Interviewer: The target is a zinc-ribbon domain-containing protein from Sphingomonadaceae, possibly just one domain of it: MARYVNGLKVPTAIFEAAAFHYDVKVSCRCGHTAVFAPHGLWWKFYRKGWHDNFFDARERFYCRMCWLAAKRKVRPIRVESVKQLIVVELPLPDERIWKRERKRFRG

The starting binder is a nanobody: DVQLQASGGGSVQAGGSLRLSCVASQNVWSFYGMGWYRQVPGSQRERVALIRYDRTDYAGSVEGRFTISRDNAKNSIYLQMNNLKPEDSAVYYCRAYDSGEYWGQGTQVTVSS

Computed backbone of the complex, before any changes:
């Protein structure tokens, strides 16, 4: 469910980020962040059957720095949409599945 | 289907210039990102230039010499290549991507010393 800031639609789910060409930023309280290209990230969530709204998506990440430092799987404090040029890229979705889901989203 | 047509390759002496063009079958601003890549035989394809949103990025080896640009009216992106060097010789490919990935045909650039 997208929100609006100054009349602009801002994604609140990974699918919306992919549809509107935003990237997904994940932030840990330790200060580490990661930014993902949206389509491959959505595809991972889709294949796993995971809910992709940003609130629920937090449960599917853990901070790599906290894991390396202390072997603890620390959940991020924030998942949010951003626009950033340098991103982590994941394998892209099956084109037929993406198109089907995109159609369902618009109507 | 998305189709990309790259052109503008050729032979030029070192220090010369070439402009590559890539025409898309749909609006170039409708993709998540677009870019130019190059490949020499026996090597992996390397990214030369990227354009996404209102930002661009370049490989260090071409920074300051190459410029990527976008012309929405012509559904095209370009790569202006100035001060060409023999090490720039390669097959150049344009790329567009969003949920899928699309590549143009290669266009050969040959720079002689």
């Amino acid at each position: 469910m997208a929100r609006y800031v100054n009349g602009l639609k801002v994604p609140t789910a990974i699918f919306e980020a992919a549809a509107f060409h935003y990237d997904v930023k994940v932030s840990c309280r330790c200060g580490h962040t990661a930014v993902f290209a949206p389509h491959g990230l959505w595809w991972k969530f889709y294949r796993k059957g995971w809910h992709d709204n940003f609130f629920d998506a937090r449960e599917r990440f853990y901070c790599r720095m906290c894991w390396l430092a202390a072997k603890r799987k620390v959940r991020p404090i924030r998942v949010e949409s951003v626009k950033q040029l340098i991103v982590v890229e994941l394998p892209l979705p099956d084109e037929r599945i993406w198109k089907r889901e995109r159609k369902r989203f618009r109507g | 289907d998305v189709q990309l047509q790259a052109s503008g390759g050729g032979s030029v002496q070192a220090g010369g210039s070439l402009r590559l063009s890539c025409v898309a079958s749909q609006n170039v601003w409708s993709f998540y990102g677009m870019g130019w890549y190059r490949q020499v035989p026996g090597s992996q394809r390397e990214r030369v230039a990227l354009i996404r949103y209102d930002r661009t990025d370049y490989a260090g080896s071409v920074e300051g010499r190459f410029t990527i640009s976008r012309d929405n009216a012509k559904n095209s992106i370009y790569l202006q290549m100035n001060n060409l060097k023999p090490e720039d010789s390669a097959v150049y490919y344009c790329r567009a991507y969003d949920s899928g990935e699309y590549w143009g045909q290669g266009t050969q650039v040959t720079v002689s010393s």

Where do they meet?

Designer: Numbering each chain sequentially, without an antibody scheme, the binder's Tyr32 in CDR1 lies against target His21, Asp23 and Ala37 to His39. CDR2 follows the target loop from Lys83 to Leu85, and CDR3 reaches target His39 and Trp98, both in helices. Every structure and change in binding here comes from computation, not measurement.

Interviewer: How does p.Tyr32Asn + p.Asp98Glu fare?

Designer: Binder Tyr32 hydrogen-bonds to target Asp23 within that patch, while binder Asp98 bonds through its backbone to target His39. Predicted binding is far weaker, and no reliable pose emerges. Losing the broad aromatic ring may be costly, though either swap could be responsible.

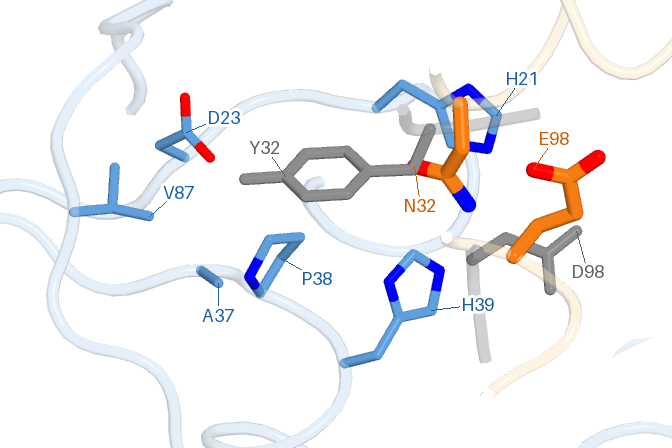
Binder p.Tyr32Asn + p.Asp98Glu, overlaid on the earlier pose near target His21, Asp23 and His39, with old side chains gray, new ones orange and target residues blue. Dashes in these pictures mark polar contacts in a single prediction; the discussion ignores those that don't recur across predictions.

Interviewer: And p.Tyr53Trp, in CDR2?

Designer: Binder Tyr53 hydrogen-bonds to target Asp23 and the His21 backbone, and rests against Lys83. This candidate ranks far lower than the starting design, with no dependable placement. Tryptophan is bulkier and lacks the hydroxyl, so an aromatic ring alone seems insufficient.

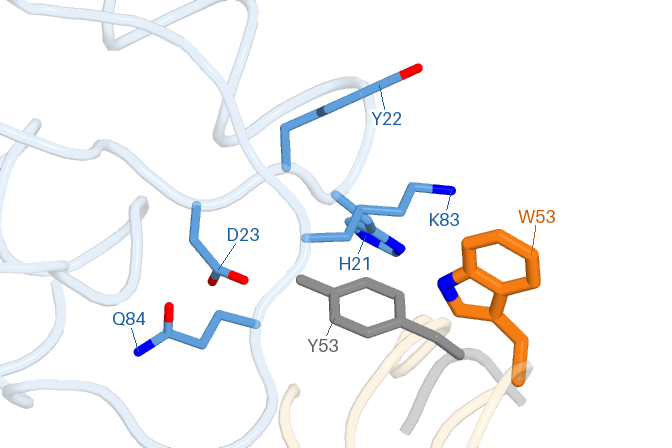
Binder p.Tyr53Trp, overlaid on the earlier pose beside target His21, Asp23 and Lys83.

Interviewer: What about p.Tyr97Gln, in CDR3?

Designer: Binder Tyr97 only grazes target Glu89. Predicted affinity rises, making this the baseline. Gln97 and binder Glu101 now meet target Leu92, binder Arg47 forms a salt bridge with target Glu89, and binder Asp98 bonds to target His21. Binder Ser99 loses its contact with target His39 and its hydrogen bond to Trp98. Removing an underused ring may let the loop settle better.

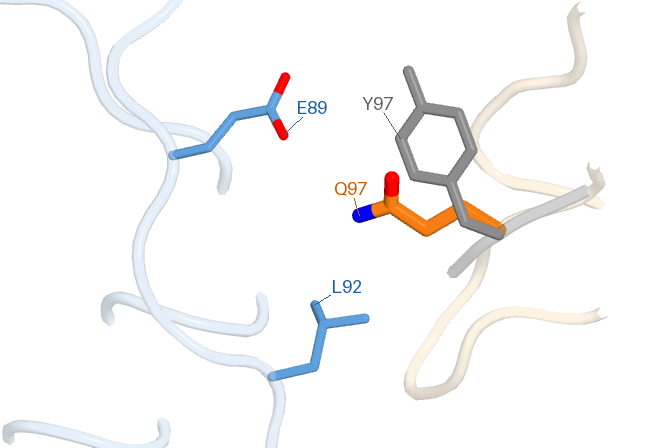
Binder p.Tyr97Gln with target Glu89 and Leu92.

Interviewer: What does p.Gly100Arg do?

Designer: Binder Gly100, also in CDR3, brushes target Leu92 and Glu95. The swap is predicted to destabilize the complex greatly. Arg100 finds no lasting partner, and although binder Arg52 gains a salt bridge to target Asp23, binder Tyr32 loses Asp23 and Ala37. The long side chain may shift the whole fit.

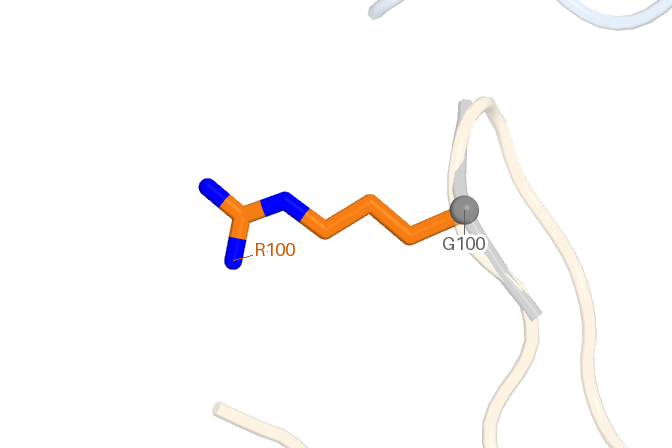
Binder p.Gly100Arg, with the old binder overlaid on the new pose and no target residue near enough to draw.

Interviewer: What happens with p.Arg52Lys?

Designer: Binder Arg52, in CDR2, lies against target Leu85 and hydrogen-bonds to the backbone of Gln84 and Leu85. With lysine, predicted binding is stronger, and the swap joins the baseline. Lys52 keeps those contacts and adds a salt bridge to target Asp23, though binder Arg47 loses its bridge to target Glu89. Arginine can reach Asp23 in some models too, so lysine's compact tip may simply fit better.

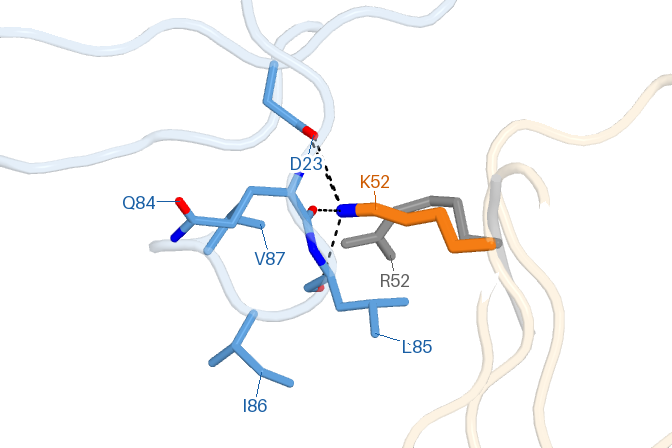
Binder p.Arg52Lys with target Asp23, Gln84 and Leu85.

Interviewer: And p.Lys52Arg + p.Tyr53Arg?

Designer: Binder Lys52 links target Asp23 to the Gln84–Leu85 backbone, while binder Tyr53 touches target His21, Asp23, Lys83 and Gln84. The pair ranks much worse. Arg52 retains lysine's contacts. Arg53 forms a salt bridge with Asp23 and still reaches Lys83 and the His21 backbone, but loses the other packing. Extra charge apparently cannot replace the ring's fit, although undoing the lysine swap probably costs something too.

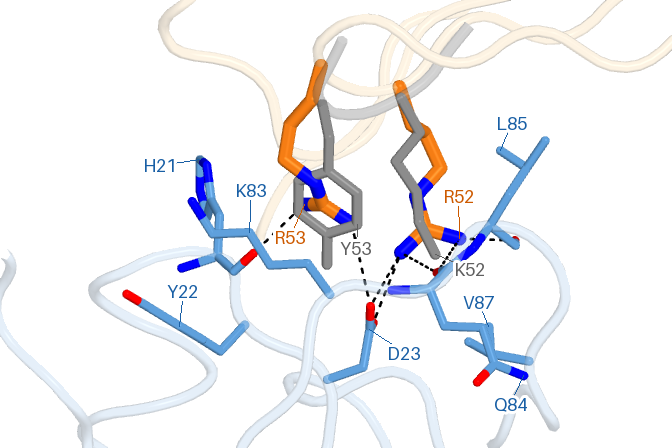
Binder p.Lys52Arg + p.Tyr53Arg with target His21, Asp23 and Lys83 to Leu85.

Interviewer: How about p.Tyr32Gln + p.Ser99Arg?

Designer: Binder Tyr32 still covers the patch around target Asp23, and binder Ser99 touches target Trp98. Predicted affinity falls steeply, and the binder has no convincing pose. This again fits a need for the ring at 32, but an arginine near target Lys99 could also be unfavorable.

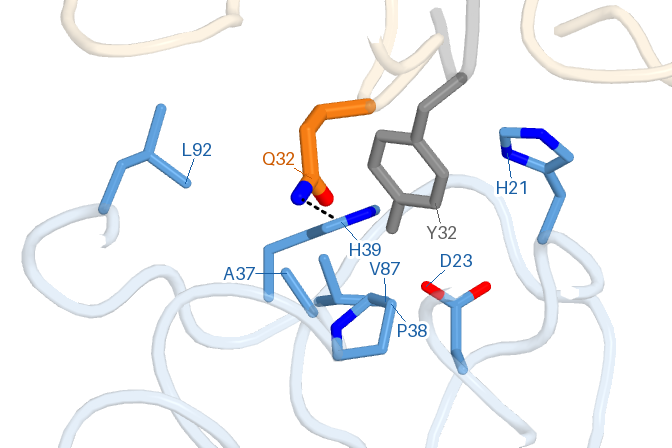
The p.Tyr32Gln swap in the binder, with target His21, Asp23 and Ala37 to His39.

Interviewer: What of p.Ser30Thr, in CDR1?

Designer: Binder Ser30 skims target His21. Predicted binding is essentially unchanged, so the baseline stays. Thr30 skims it likewise, while binder Tyr53 loses its packing against His21. This position seems too peripheral for an added methyl group to matter.

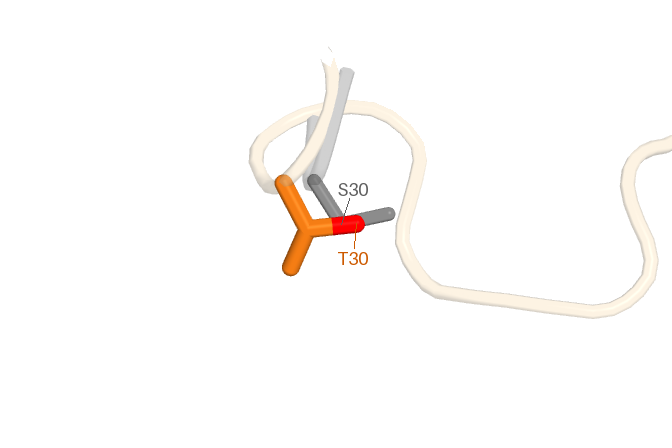
Binder p.Ser30Thr, with no target residue near enough to draw.

Interviewer: And p.Tyr53Leu + p.Gly100Val?

Designer: Binder Tyr53 spans from target His21 and Asp23 to Lys83 and Gln84, whereas binder Gly100 hardly reaches target Leu92. The candidate ranks lower. Leu53 keeps only Lys83 and Gln84, and Val100 meets target Glu95. Despite some gains elsewhere, binder Lys52 and Arg55 lose hydrogen bonds to the target backbone, and binder Tyr102 loses one to target Glu95. Leucine's inability to hydrogen-bond is a plausible cause, but valine may share it.

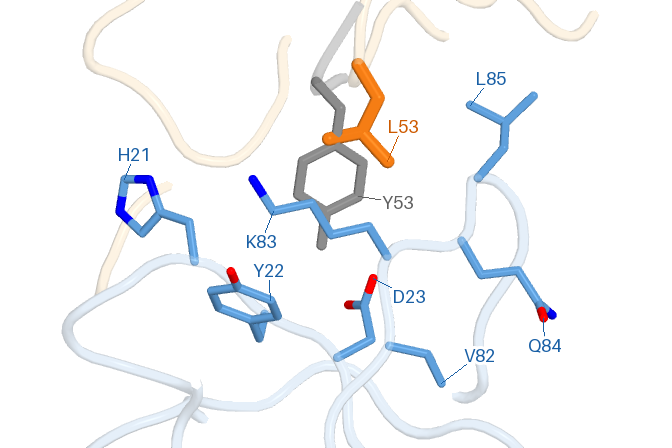
The p.Tyr53Leu swap in the binder, with target His21, Asp23, Lys83 and Gln84.

Interviewer: What comes of p.Asp54Gly + p.Ser99Tyr?

Designer: Binder Asp54, in CDR2, has no persistent target contact, and binder Ser99 touches only target Trp98. Together the swaps are predicted to stabilize the complex, and both enter the baseline. Tyr99 lies against target His39, Glu95, Trp98 and Lys99, while binder Arg95 gains a salt bridge to target Glu89 and binder Tyr32 releases His39. The ring plausibly covers helical surface that serine cannot. Gly54 makes no steady contact but could ease the CDR2 turn, so neither swap gets sole credit.

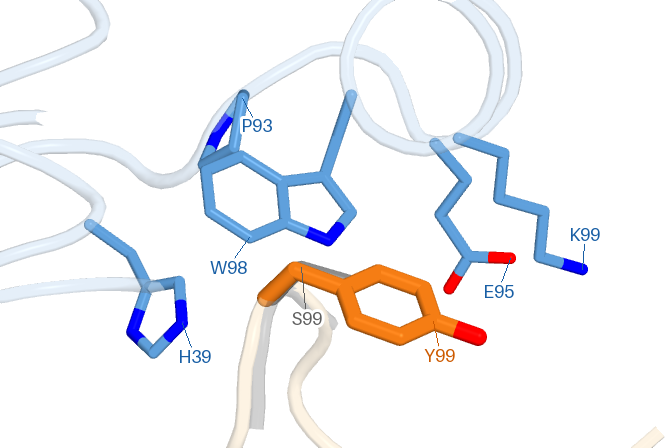
The p.Ser99Tyr swap in the binder, with target His39, Glu95, Trp98 and Lys99.

Interviewer: How does p.Tyr32Thr + p.Tyr99Met compare?

Designer: Binder Tyr32 covers target His21, Asp23, Ala37 and Pro38, and binder Tyr99 has the helical contacts just described. Predicted binding is much weaker. Thr32 offers only a hydrogen bond to His21, Met99 keeps its contacts except target Lys99, and CDR2 loses some backbone bonding to the target. The stripped patch at 32 looks the larger loss, though the swaps are not separated.

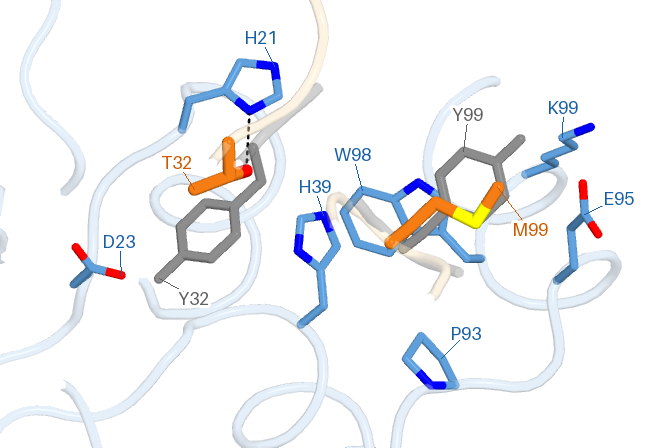
Binder p.Tyr32Thr + p.Tyr99Met with target His21, Asp23, His39 and Trp98.

Interviewer: And p.Lys52Trp + p.Tyr53Asp?

Designer: Binder Lys52 and Tyr53 both engage target Asp23 and the loop around Gln84. This candidate ranks far worse, and its placement is uncertain. Tryptophan cannot make the salt bridge, and aspartate would bring negative charge near Asp23, so either could disrupt the site.

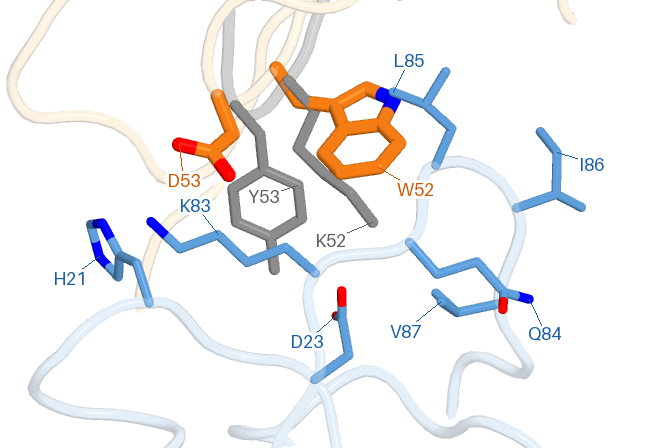
Binder p.Lys52Trp + p.Tyr53Asp, overlaid on the earlier pose near target Asp23 and Lys83 to Leu85.

Interviewer: What about p.Tyr53Arg + p.Tyr99Thr?

Designer: Binder Tyr53 hydrogen-bonds to target His21 and Asp23, while binder Tyr99 leans on the helices. Predicted affinity falls sharply. Arg53 touches His21 but loses those bonds and sits near the positive target Lys83. Thr99 meets target His39, Pro93 and Trp98 but misses Glu95 and Lys99, and binder Asp98 loses its side-chain hydrogen bonds. Repulsion and reduced coverage may both contribute.

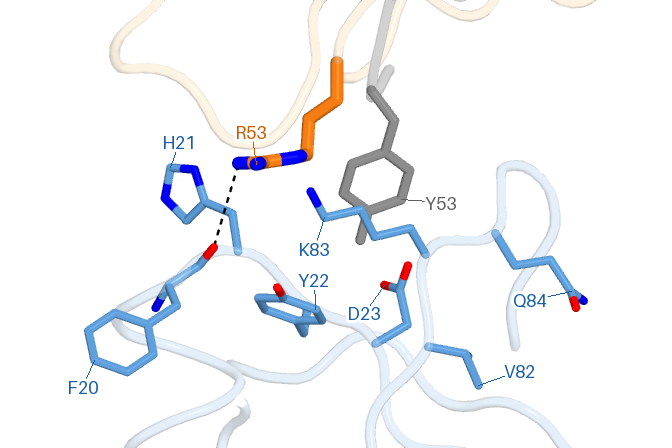
The p.Tyr53Arg swap in the binder, with target His21, Asp23 and Lys83.

Interviewer: What does p.Asp98Ile do?

Designer: Binder Asp98 hydrogen-bonds through its side chain to target His21 and His39, and through its backbone to His39. The swap is predicted to destabilize the complex severely. Of these bonds, Ile98 keeps only the backbone one, and binder Tyr53 loses its bond to the target Asp23 backbone. The histidines appear to need a polar partner here.

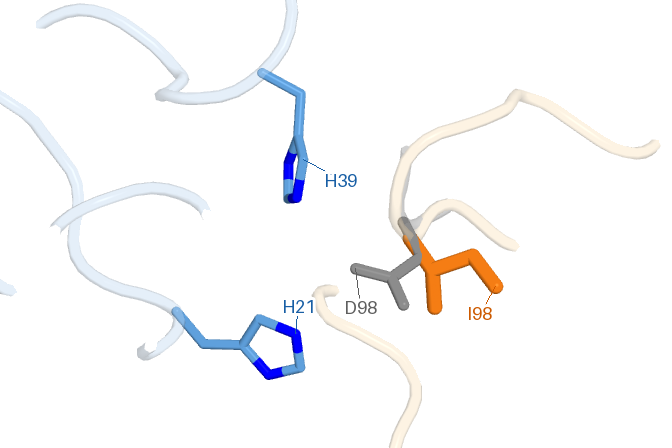
Binder p.Asp98Ile with target His21 and His39.

Interviewer: And p.Arg95His?

Designer: Binder Arg95, at the base of CDR3, forms a salt bridge with target Glu89. The candidate ranks about level with the baseline, which stays. His95 has no stable target contact, but binder Gln97 gains a hydrogen bond to Glu89, perhaps compensating.

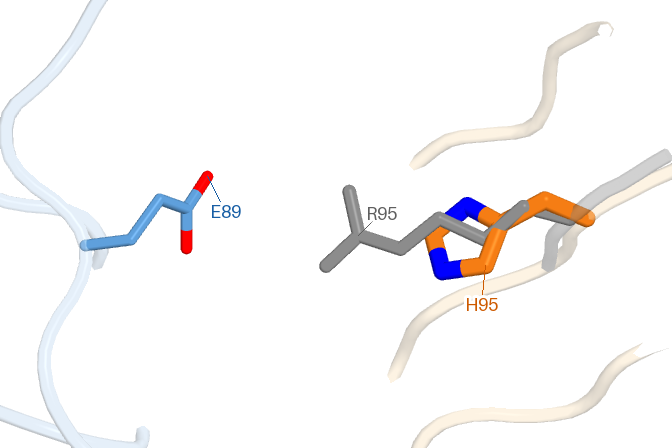
Binder p.Arg95His with target Glu89.

Interviewer: What about p.Arg95Asn?

Designer: The starting point is the same bridge from binder Arg95 to target Glu89. Predicted affinity holds about steady, and arginine is kept. Asn95 loses the bridge with nothing replacing it, suggesting that it contributes little and that histidine needs no compensation either.

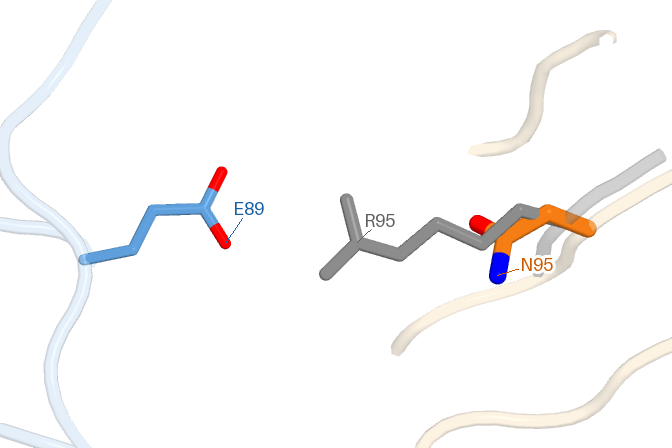
Binder p.Arg95Asn with target Glu89.

Interviewer: And p.Gln97Glu?

Designer: Binder Gln97 now makes only glancing contact with target Glu89 and Leu92. The ranking hardly moves, and glutamine remains. Glu97 puts negative charge near Glu89, whose salt bridge passes from binder Arg95 to binder Arg47. This edge seems able to rearrange around a like charge.

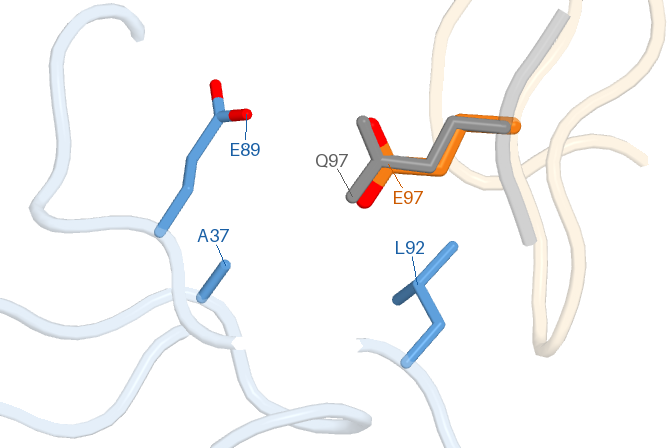
Binder p.Gln97Glu with target Ala37, Glu89 and Leu92.

Interviewer: Which design comes out best overall?

Designer: The one carrying p.Arg52Lys + p.Asp54Gly + p.Tyr97Gln + p.Ser99Tyr. It ranks far higher than the start, with a confidently predicted interface. Its sequence is: DVQLQASGGGSVQAGGSLRLSCVASQNVWSFYGMGWYRQVPGSQRERVALIKYGRTDYAGSVEGRFTISRDNAKNSIYLQMNNLKPEDSAVYYCRAQDYGEYWGQGTQVTVSS

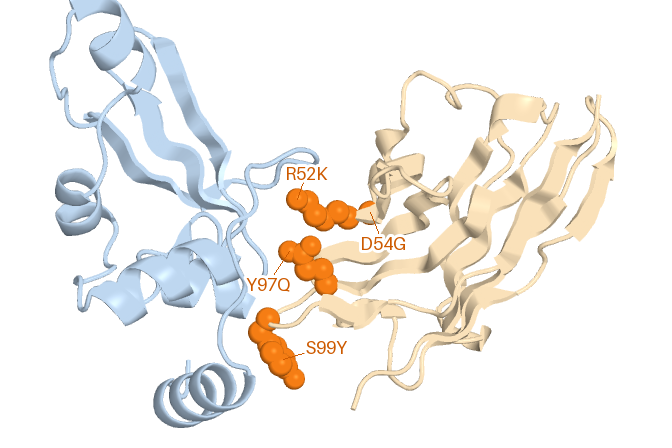
The final complex, with the target pale blue, the binder pale orange and side chains that differ from the start as orange spheres.

Interviewer: So what does this target want from a binder?

Designer: The predictions favor a cluster around target Asp23: tyrosines at binder 32 and 53, combining broad packing with hydrogen bonds, and lysine at 52, which also holds the target's Gln84–Leu85 backbone. In CDR3 they favor aspartate at 98 for target His21 and His39, glutamine or glutamate over tyrosine at 97, and tyrosine at 99 against the helical surface around target Trp98. The evidence for binder 32 and 99 comes only from paired swaps.

They disfavor replacing those interface tyrosines, even with tryptophan at 53, putting hydrophobic isoleucine at 98, or trading Gly100 for bulky arginine. Binder 30 and 95 tolerate the swaps tried, and salt bridges to target Glu89 appear optional. The modelled preference is for close fit and hydrogen bonding around target His21, Asp23 and His39.